# Residue replacements in a nanobody designed against an Agrobacterium ArsR-family regulator

The target is an ArsR-family transcriptional regulator from Agrobacterium.

Target sequence: MVVVENNLKLQVEASARLLSIMSNSSRIHVLRLLTQREWDVNSLAQHVNLSQSALSQHLKKMRDAKLVEWRQQAQTRYYHCQSNAVLKILDAIADLPYVHHHGVSGADVSHRNTFPL

Starting nanobody, numbered sequentially rather than by an antibody scheme: QVQLVESGGGLVQAGGSLRLSCAVSGRTFDIDALGWFRQAPGKEREFVAGIGVILGRTYVADSAKGRFTISRDNAKNSVYLQMDSLKPEDTALYYCAARDIFLGGRRTEPEAYDYWGQGTQVTVSS

Backbone model:
């Protein structure tokens, strides 16, 4: 019984930490990209429309939590994410019901729902 | 900005097969779902099949289960709809659609998709 209870507590704490690190729109966007392929820091910052310093802070937080890794080739660092837990969470939240009309994120939603005319 | 171009439509007899293709270009790394929708004359646009980019899960409408298969070729930035055992009721304008990497909306709902092709006609004769 004690072993089972300790494993459950560790799983709950690990899950809460993972969700805490992911609970940021920039970090979710970055993780979606890093789970699909590796990215150099400059290209990633341009793609997600962040300064390099803002992206570096996000990457440090995720790296410290072991969600992302990097390798260096010459003078360039490339980041990636191979976490199955991150992949499963990203997939699950991608299909959640849309609650956009009550202020979901600051993005302008009008440009996303255009049918071809 | 993402562009979608459908091809492969045409006239086919009932019981036949067609393979639709959708070439996806532009900022394709921002896409988290791809889908096929169709619109028959006098009807609303309806979901046919979709594929999630994150885990590659596929979704097929009940009316097409067992007959249609969606697949993706990442190397060619293309998505395909294999349509077998076609029925006259499948006659419609078929659209390829892509969803931006923003959270929200069901993958089966057309309102969740941000980018649309111009469509390719599929006509199934009896």
């Amino acid at each position: 019984m004690v072993v089972v209870e300790n494993n459950l507590k560790l799983q709950v704490e690990a899950s809460a930490r993972l969700l805490s690190i992911m609970s940021n729109s920039s970090r979710i966007h970055v993780l979606r990209l890093l789970t699909q392929r590796e990215w150099d820091v400059n290209s990633l910052a341009q793609h997600v429309n962040l300064s390099q310093s803002a992206l570096s802070q996000h990457l440090k937080k995720m790296r410290d939590a072991k969600l992302v890794e990097w390798r260096q080739q010459a003078q360039t660092r490339y980041y990636h994410c191979q976490s199955n837990a991150v992949l499963k969470i990203l997939d699950a939240i991608a299909d959640l019901p849309y609650v956009h009309h009550h202020g979901v994120s600051g993005a302008d939603v009008s440009h996303r729902n255009t049918f071809p005319l | 900005q993402v562009q979608l171009v459908e091809s492969g439509g045409g006239l086919v007899q009932a019981g036949g097969s067609l393979r639709l293709s959708c070439a996806v270009s532009g900022r394709t790394f921002d896409i988290d779902a791809l889908g096929w929708f169709r619109q028959a004359p006098g009807k609303e646009r309806e979901f046919v099949a979709g594929i999630g980019v994150i885990l590659g899960r596929t979704y097929v409408a009940d009316s097409a289960k067992g007959r249609f298969t969606i697949s993706r070729d990442n190397a060619k930035n293309s998505v395909y709809l294999q349509m077998d055992s076609l029925k006259p009721e499948d006659t419609a304008l078929y659209y390829c659609a892509a969803r931006d990497i923003f959270l929200g909306g069901r993958r089966t709902e057309p309102e969740a998709y941000d980018y649309w092709g111009q469509g390719t006609q599929v006509t199934v004769s009896s």

Nothing here has been measured: all structures and all effects on binding are computed predictions.

## 1. p.Ile54Arg

Following p.Ile54Arg, predicted binding to the target is reduced. The replacement puts a long, positively charged side chain in place of a branched hydrophobic one in CDR2. Neither the starting design nor the mutant can be placed reliably on the target, so no contact explains the difference. The starting design remains the template, the best design so far and the basis of the next mutant.

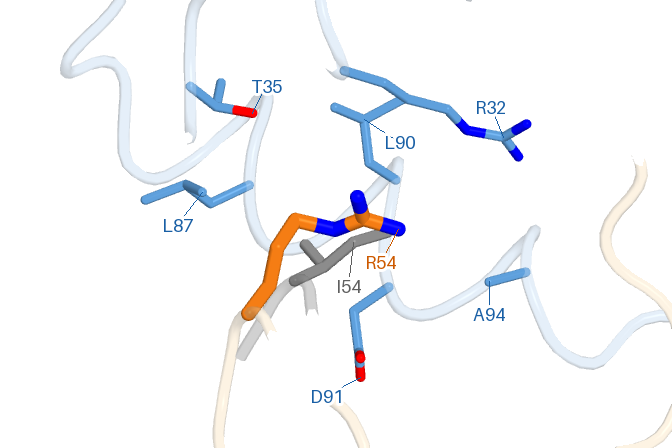
The site of p.Ile54Arg, with the old side chain in gray, the new one in orange and target residues, including Arg32, Leu87, Leu90 and Asp91, in blue. These views use one predicted model apiece and draw its polar contacts as dashes; a bond that most other predictions lack is treated as absent in the text.

## 2. p.Glu109Leu

Consider next p.Glu109Leu, which leaves predicted binding about the same. Exchanging a negative charge in CDR3 for a hydrophobic side chain yields a binding mode that is still uncertain, with no dependable contacts to compare. The replacement is not kept.

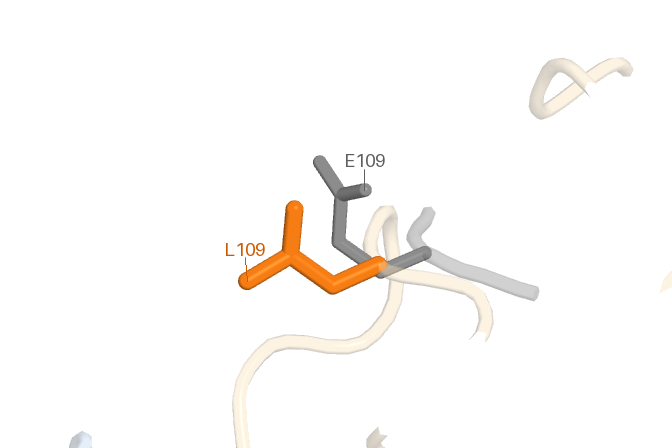
The site of p.Glu109Leu, with no target residue near enough to be drawn.

## 3. p.Arg99Lys

The replacement p.Arg99Lys appears to help predicted binding greatly. The nanobody now adopts a well-defined pose, in which Lys99 of CDR3 forms a hydrogen bond with the backbone of target Ala94. Both side chains are positive, so net charge cannot be the reason. The compact amine of lysine may suit this site better than the broad guanidinium group of arginine. This mutant becomes the template.

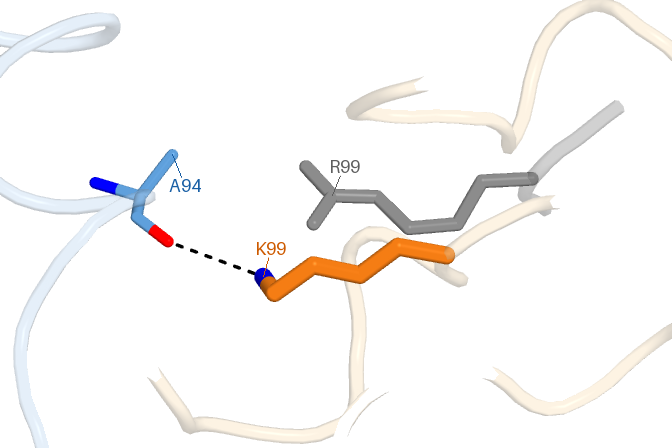
The site of p.Arg99Lys, with target Ala94.

## 4. p.Arg27Leu + p.Asp30Tyr

For p.Arg27Leu + p.Asp30Tyr, the predicted verdict is a loss. In CDR1, Arg27 grazes target His47, whereas Leu27 makes no lasting contact. Binder Tyr30 keeps the hydrogen bonds that aspartate makes to target His29 and His47, and its packing extends from His47 to His29 and Leu33. The pose shifts, and binder Arg107 gains a hydrogen bond to the backbone of target Asp91.

Added contacts therefore need not mean a better design. The larger ring may push the nanobody into a less favorable position, but this mutant does not separate the two replacements. Neither is kept.

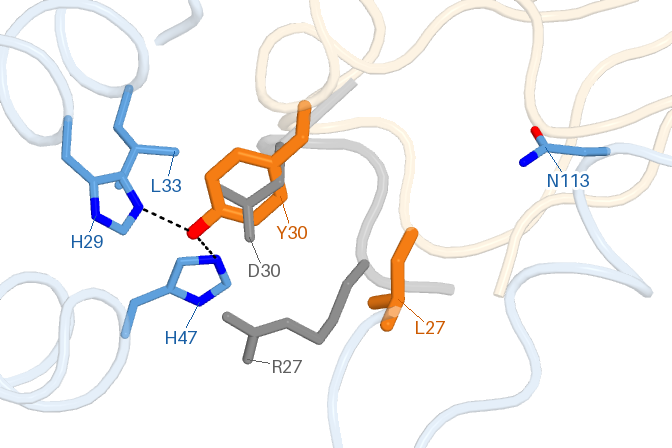
The sites of p.Arg27Leu + p.Asp30Tyr, with target His29, Leu33, His47 and Asn113.

## 5. p.Ile54Leu + p.Lys99Arg

After p.Ile54Leu + p.Lys99Arg, predicted binding is sharply reduced. In the template, Ile54 lies against target Arg32, Leu87, Leu90 and Asp91, and Lys99 bonds to the backbone of target Ala94. The mutant has no reliable placement. Restoring arginine undoes the earlier gain and could suffice to explain the loss, so the effect of leucine remains unknown. The template is unchanged.

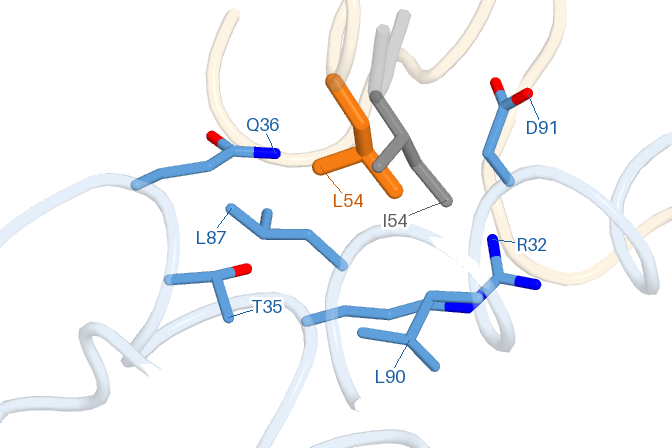
The site of p.Ile54Leu, with target residues including Arg32, Leu87, Leu90 and Asp91.

## 6. p.Thr28Ile

We turn to p.Thr28Ile, which is predicted to help binding. Thr28 of CDR1 has no persistent contact, and isoleucine only brushes target Gln36. Its neighbors change more: binder Arg27 gains hydrogen bonds to target His47, including its backbone, and binder Phe29 comes to rest against target Gln36. The benefit may thus be indirect, arising from how the loop sits. The replacement joins Lys99 in the template.

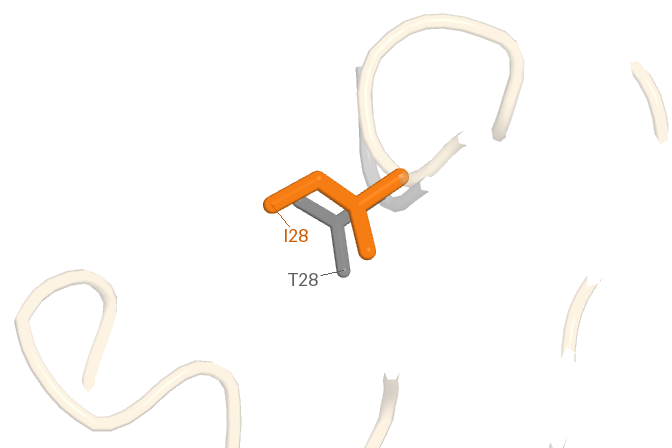
The site of p.Thr28Ile, with no target residue close enough to be drawn.

## 7. p.Leu55Gln + p.Tyr59Phe

The pair p.Leu55Gln + p.Tyr59Phe appears to harm predicted binding severely. In the template's CDR2, Leu55 rests against target Asp91 and Tyr59 forms a hydrogen bond with target Asp95, whereas the mutant cannot be positioned with confidence. Glutamine makes the first site polar, and phenylalanine removes the hydroxyl group from the second. Either or both could be responsible, and neither is carried forward.

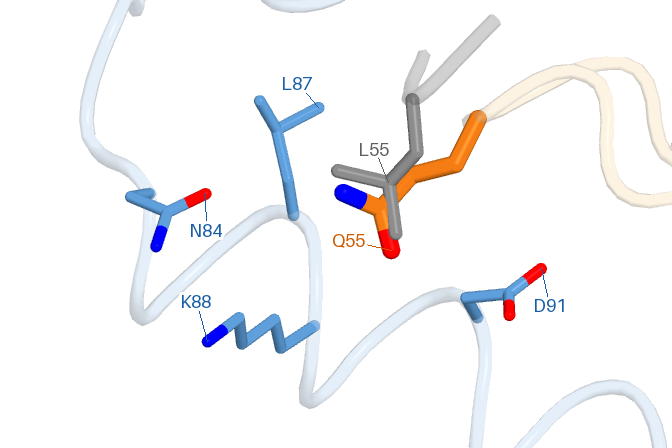
The site of p.Leu55Gln, with target Asn84, Leu87, Lys88 and Asp91.

## 8. p.Phe29Asp + p.Leu103Trp

For p.Phe29Asp + p.Leu103Trp, the computed verdict is a gain. Phe29 of CDR1 lies against target Gln36, Arg37 and Trp39, and its backbone forms a hydrogen bond with Gln36. Aspartate retains the Trp39 contact and makes a salt bridge with Arg37. In CDR3, Leu103 has no stable contact, but the larger Trp103 reaches target Arg112. The pose shifts, and binder Asp32 loses its packing and salt bridge with target Arg32.

A carboxylate and an aromatic ring are both suitable partners for arginine, so each replacement may contribute, though neither can be credited alone. Both enter the template.

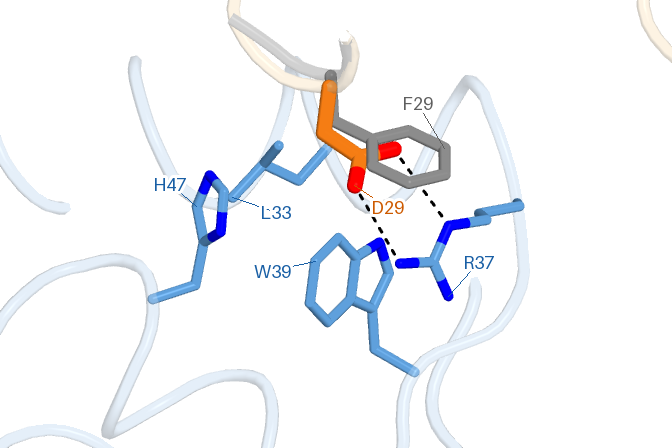
The site of p.Phe29Asp, with the old binder laid onto the new pose beside target Leu33, Arg37, Trp39 and His47.

## 9. p.Ala112Ser

Following p.Ala112Ser, predicted binding is essentially unaltered. Neither alanine nor serine at this CDR3 position maintains contact with the target, so the added hydroxyl group presumably finds no useful partner. The template keeps alanine.

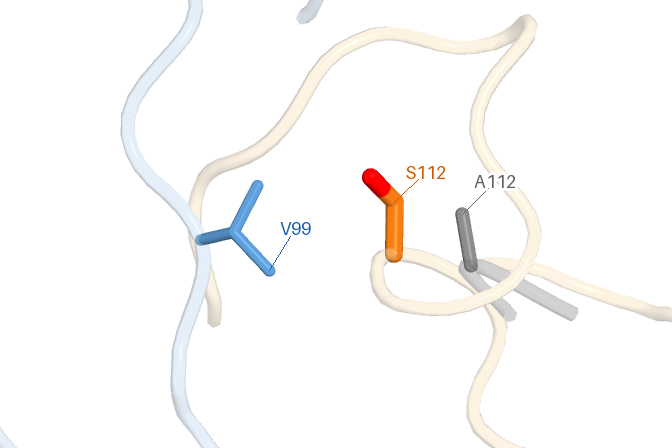
The site of p.Ala112Ser, with target Val99.

## 10. p.Pro110Glu

Next is p.Pro110Glu, which is predicted to weaken binding greatly. Pro110 of CDR3 makes no sustained contact with the target, yet the mutant no longer has a well-defined pose. Direct contacts do not explain this. Proline restricts the backbone and may hold the loop in a useful shape, or the new charge may be poorly tolerated. Proline is retained.

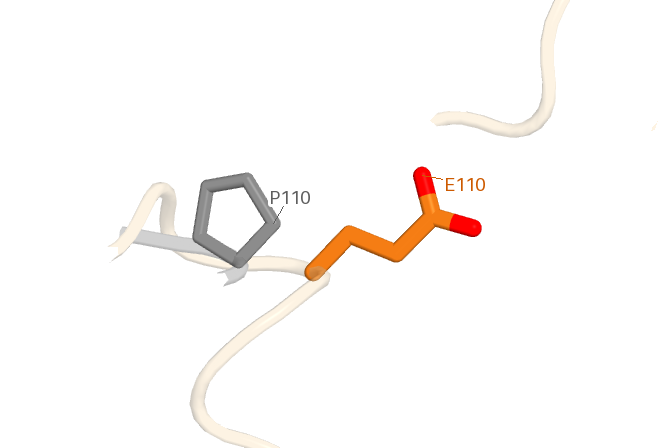
The site of p.Pro110Glu, with no target residue within drawing distance.

## 11. p.Gly105Glu + p.Tyr115Arg

The combination p.Gly105Glu + p.Tyr115Arg seems to impair modelled binding. Gly105 of CDR3 shares a backbone-to-backbone hydrogen bond with target Leu96, while glutamate lies against target Arg112 instead. Binder Tyr115 lightly touches target Asn113, and arginine there has no lasting contact. Binder Tyr59 gains packing against target Asp95, but target Arg112 loses both its contact with binder Trp103 and its salt bridge with binder Asp114.

A side chain at position 105 may disturb the backbone pairing and displace these partners, although the accompanying replacement could also contribute. The template stands.

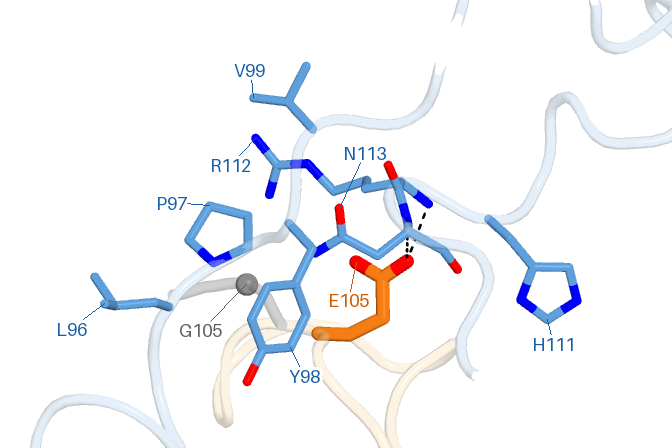
The site of p.Gly105Glu, with target residues including Leu96, Pro97, Tyr98 and Arg112.

## 12. p.Asp30Trp

The predicted verdict on p.Asp30Trp is a large loss. Binder Asp30 forms hydrogen bonds with target His29 and His47 and sits against the latter. With tryptophan, no dependable pose is found. The bulky indole cannot accept hydrogen bonds as a carboxylate does, and it may also crowd the histidines. Aspartate stays in the template.

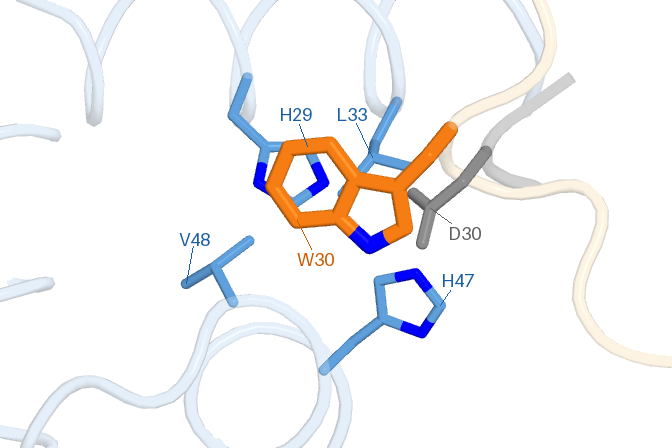
The site of p.Asp30Trp, with the mutant laid onto the template's pose beside target His29, Leu33, His47 and Val48.

## 13. p.Lys99Arg

Following p.Lys99Arg, predicted binding is reduced. On this template the pose survives, and arginine bonds to the backbone of target Ala94 as lysine does, so that bond alone cannot explain the preference for lysine. What disappears is the hydrogen bond between binder Tyr59 and target Asp95, suggesting that the larger group disturbs the nearby geometry. Lysine is retained.

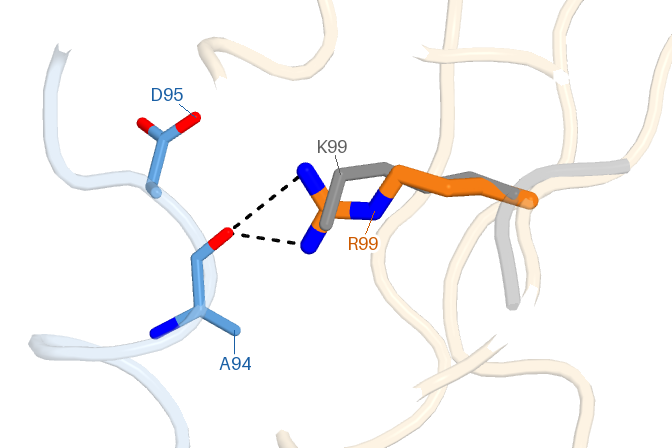
The site of p.Lys99Arg, with target Ala94 and Asp95.

## 14. p.Asp30Ala

Consider now p.Asp30Ala, which is expected to hurt binding severely. Alanine loses the hydrogen bonds to target His29 and His47, and the pose shifts. Binder Arg27 loses its bond to the backbone of target His47, while binder Asp29 gives up target Arg37 and Trp39 and bonds through its backbone to target Gln36.

Since small and large substitutes both fare badly, crowding cannot be the whole explanation. Asp30 probably anchors CDR1 through a combination of compact size and polar bonding. The mutant is set aside.

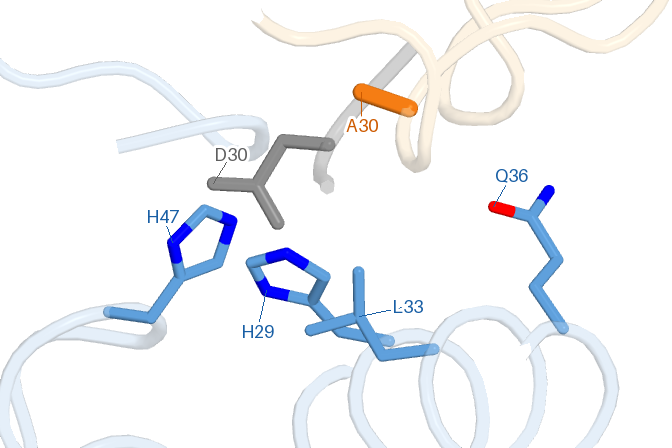
The site of p.Asp30Ala, with target His29, Leu33, Gln36 and His47.

## 15. p.Arg27Leu

On its own, p.Arg27Leu seems to matter little for predicted binding. Leucine loses the packing and backbone hydrogen bond that arginine makes with target His47, while binder Tyr59 gains packing against target Asp95. The arginine contacts appear dispensable or compensated. This points to p.Asp30Tyr as the likelier cause of the loss in mutant 4, although the template has since changed. Arginine remains.

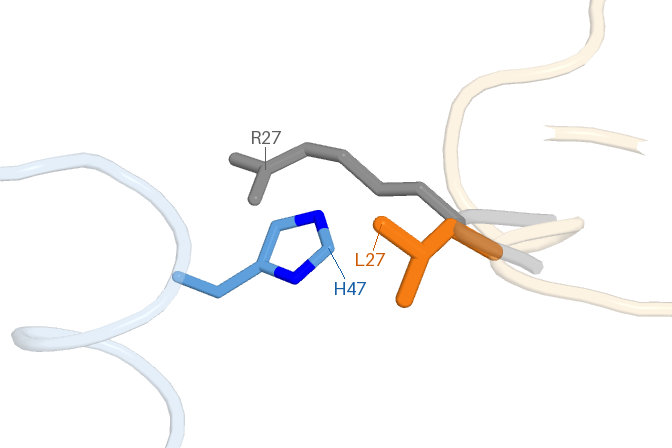
The site of p.Arg27Leu, with target His47.

## 16. p.Leu55Val

For p.Leu55Val, the predicted verdict is neutral. The shorter side chain still meets target Leu87 and Asp91 but no longer reaches Lys88. The backbone of binder Ile54 gains a hydrogen bond to target Gln36, and binder Asp114 loses its salt bridge with target Arg112. These changes may offset each other, and either aliphatic residue seems adequate here. The template keeps leucine.

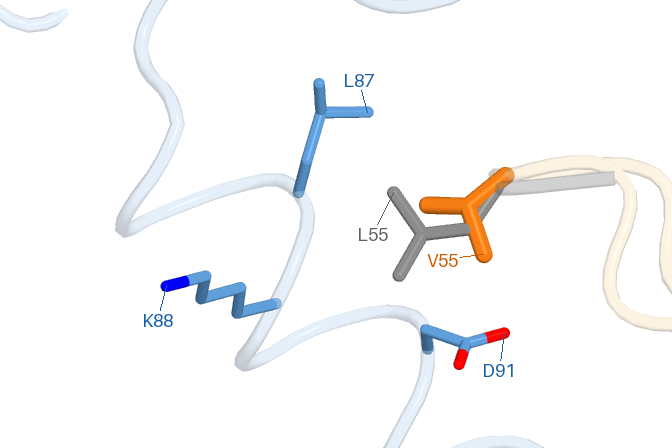
The site of p.Leu55Val, with target Leu87, Lys88 and Asp91.

## 17. p.Gly104Thr

After p.Gly104Thr, predicted binding is about the same. Gly104 of CDR3 only skims target Tyr98, and threonine extends this marginal contact to target Leu96, Pro97 and Val99. There appears to be room for a small side chain, but no firm interaction results. The replacement is not adopted.

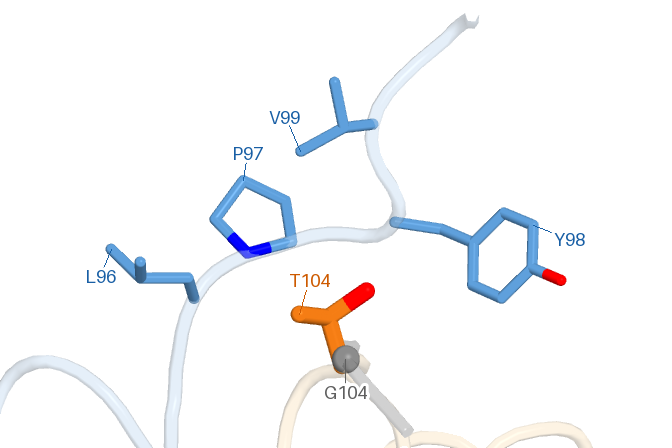
The site of p.Gly104Thr, with target Leu96, Pro97, Tyr98 and Val99.

## The resulting design and the preferences of the target

The best design is mutant 8, which carries p.Thr28Ile + p.Phe29Asp + p.Arg99Lys + p.Leu103Trp. It is predicted to bind far better than the starting nanobody, and its interface is modelled with confidence.

Final sequence: QVQLVESGGGLVQAGGSLRLSCAVSGRIDDIDALGWFRQAPGKEREFVAGIGVILGRTYVADSAKGRFTISRDNAKNSVYLQMDSLKPEDTALYYCAAKDIFWGGRRTEPEAYDYWGQGTQVTVSS

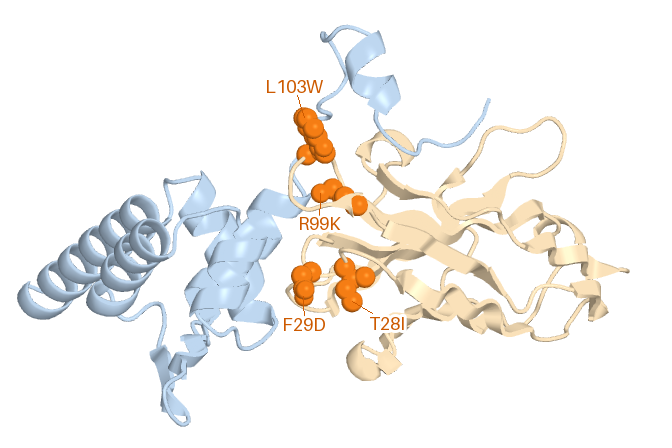
The whole final complex, with the target in pale blue, the binder in pale orange and the side chains that differ from the start as orange spheres.

In the binder's CDR1, the predictions favor compact acidic side chains. Aspartate at position 30, bonded to target His29 and His47, is the clearest case. Isoleucine is preferred to threonine at position 28. Binder Asp29, facing target Arg37 and Trp39, is favored jointly with Trp103 of CDR3, which meets target Arg112.

Along the target segment from Leu87 to Pro97, the predictions favor lysine over arginine at binder position 99, directed at the backbone of target Ala94. Aliphatic residues at binder positions 54 and 55 cover target Leu87, Leu90 and Asp91, with valine tolerated at 55. Binder Tyr59 and Gly105 form hydrogen bonds with target Asp95 and Leu96, respectively, and seem worth preserving, though each is replaced only in a double mutant.

Other modelled contacts remain untested. Binder Arg57 and Arg107 form salt bridges with target Asp91, as does binder Asp114 with target Arg112. Binder Ile101, Phe102 and Arg106 meet target Arg32, His29 and Pro97, respectively, and framework Arg45, Tyr95 and Trp116 gather around target Phe115.

The predictions argue against bulky aromatics or alanine at binder position 30, arginine at 99 and glutamate in place of Pro110. They favor keeping the polar anchors together with the residues that may shape the loops, even where those make no steady contact with the target.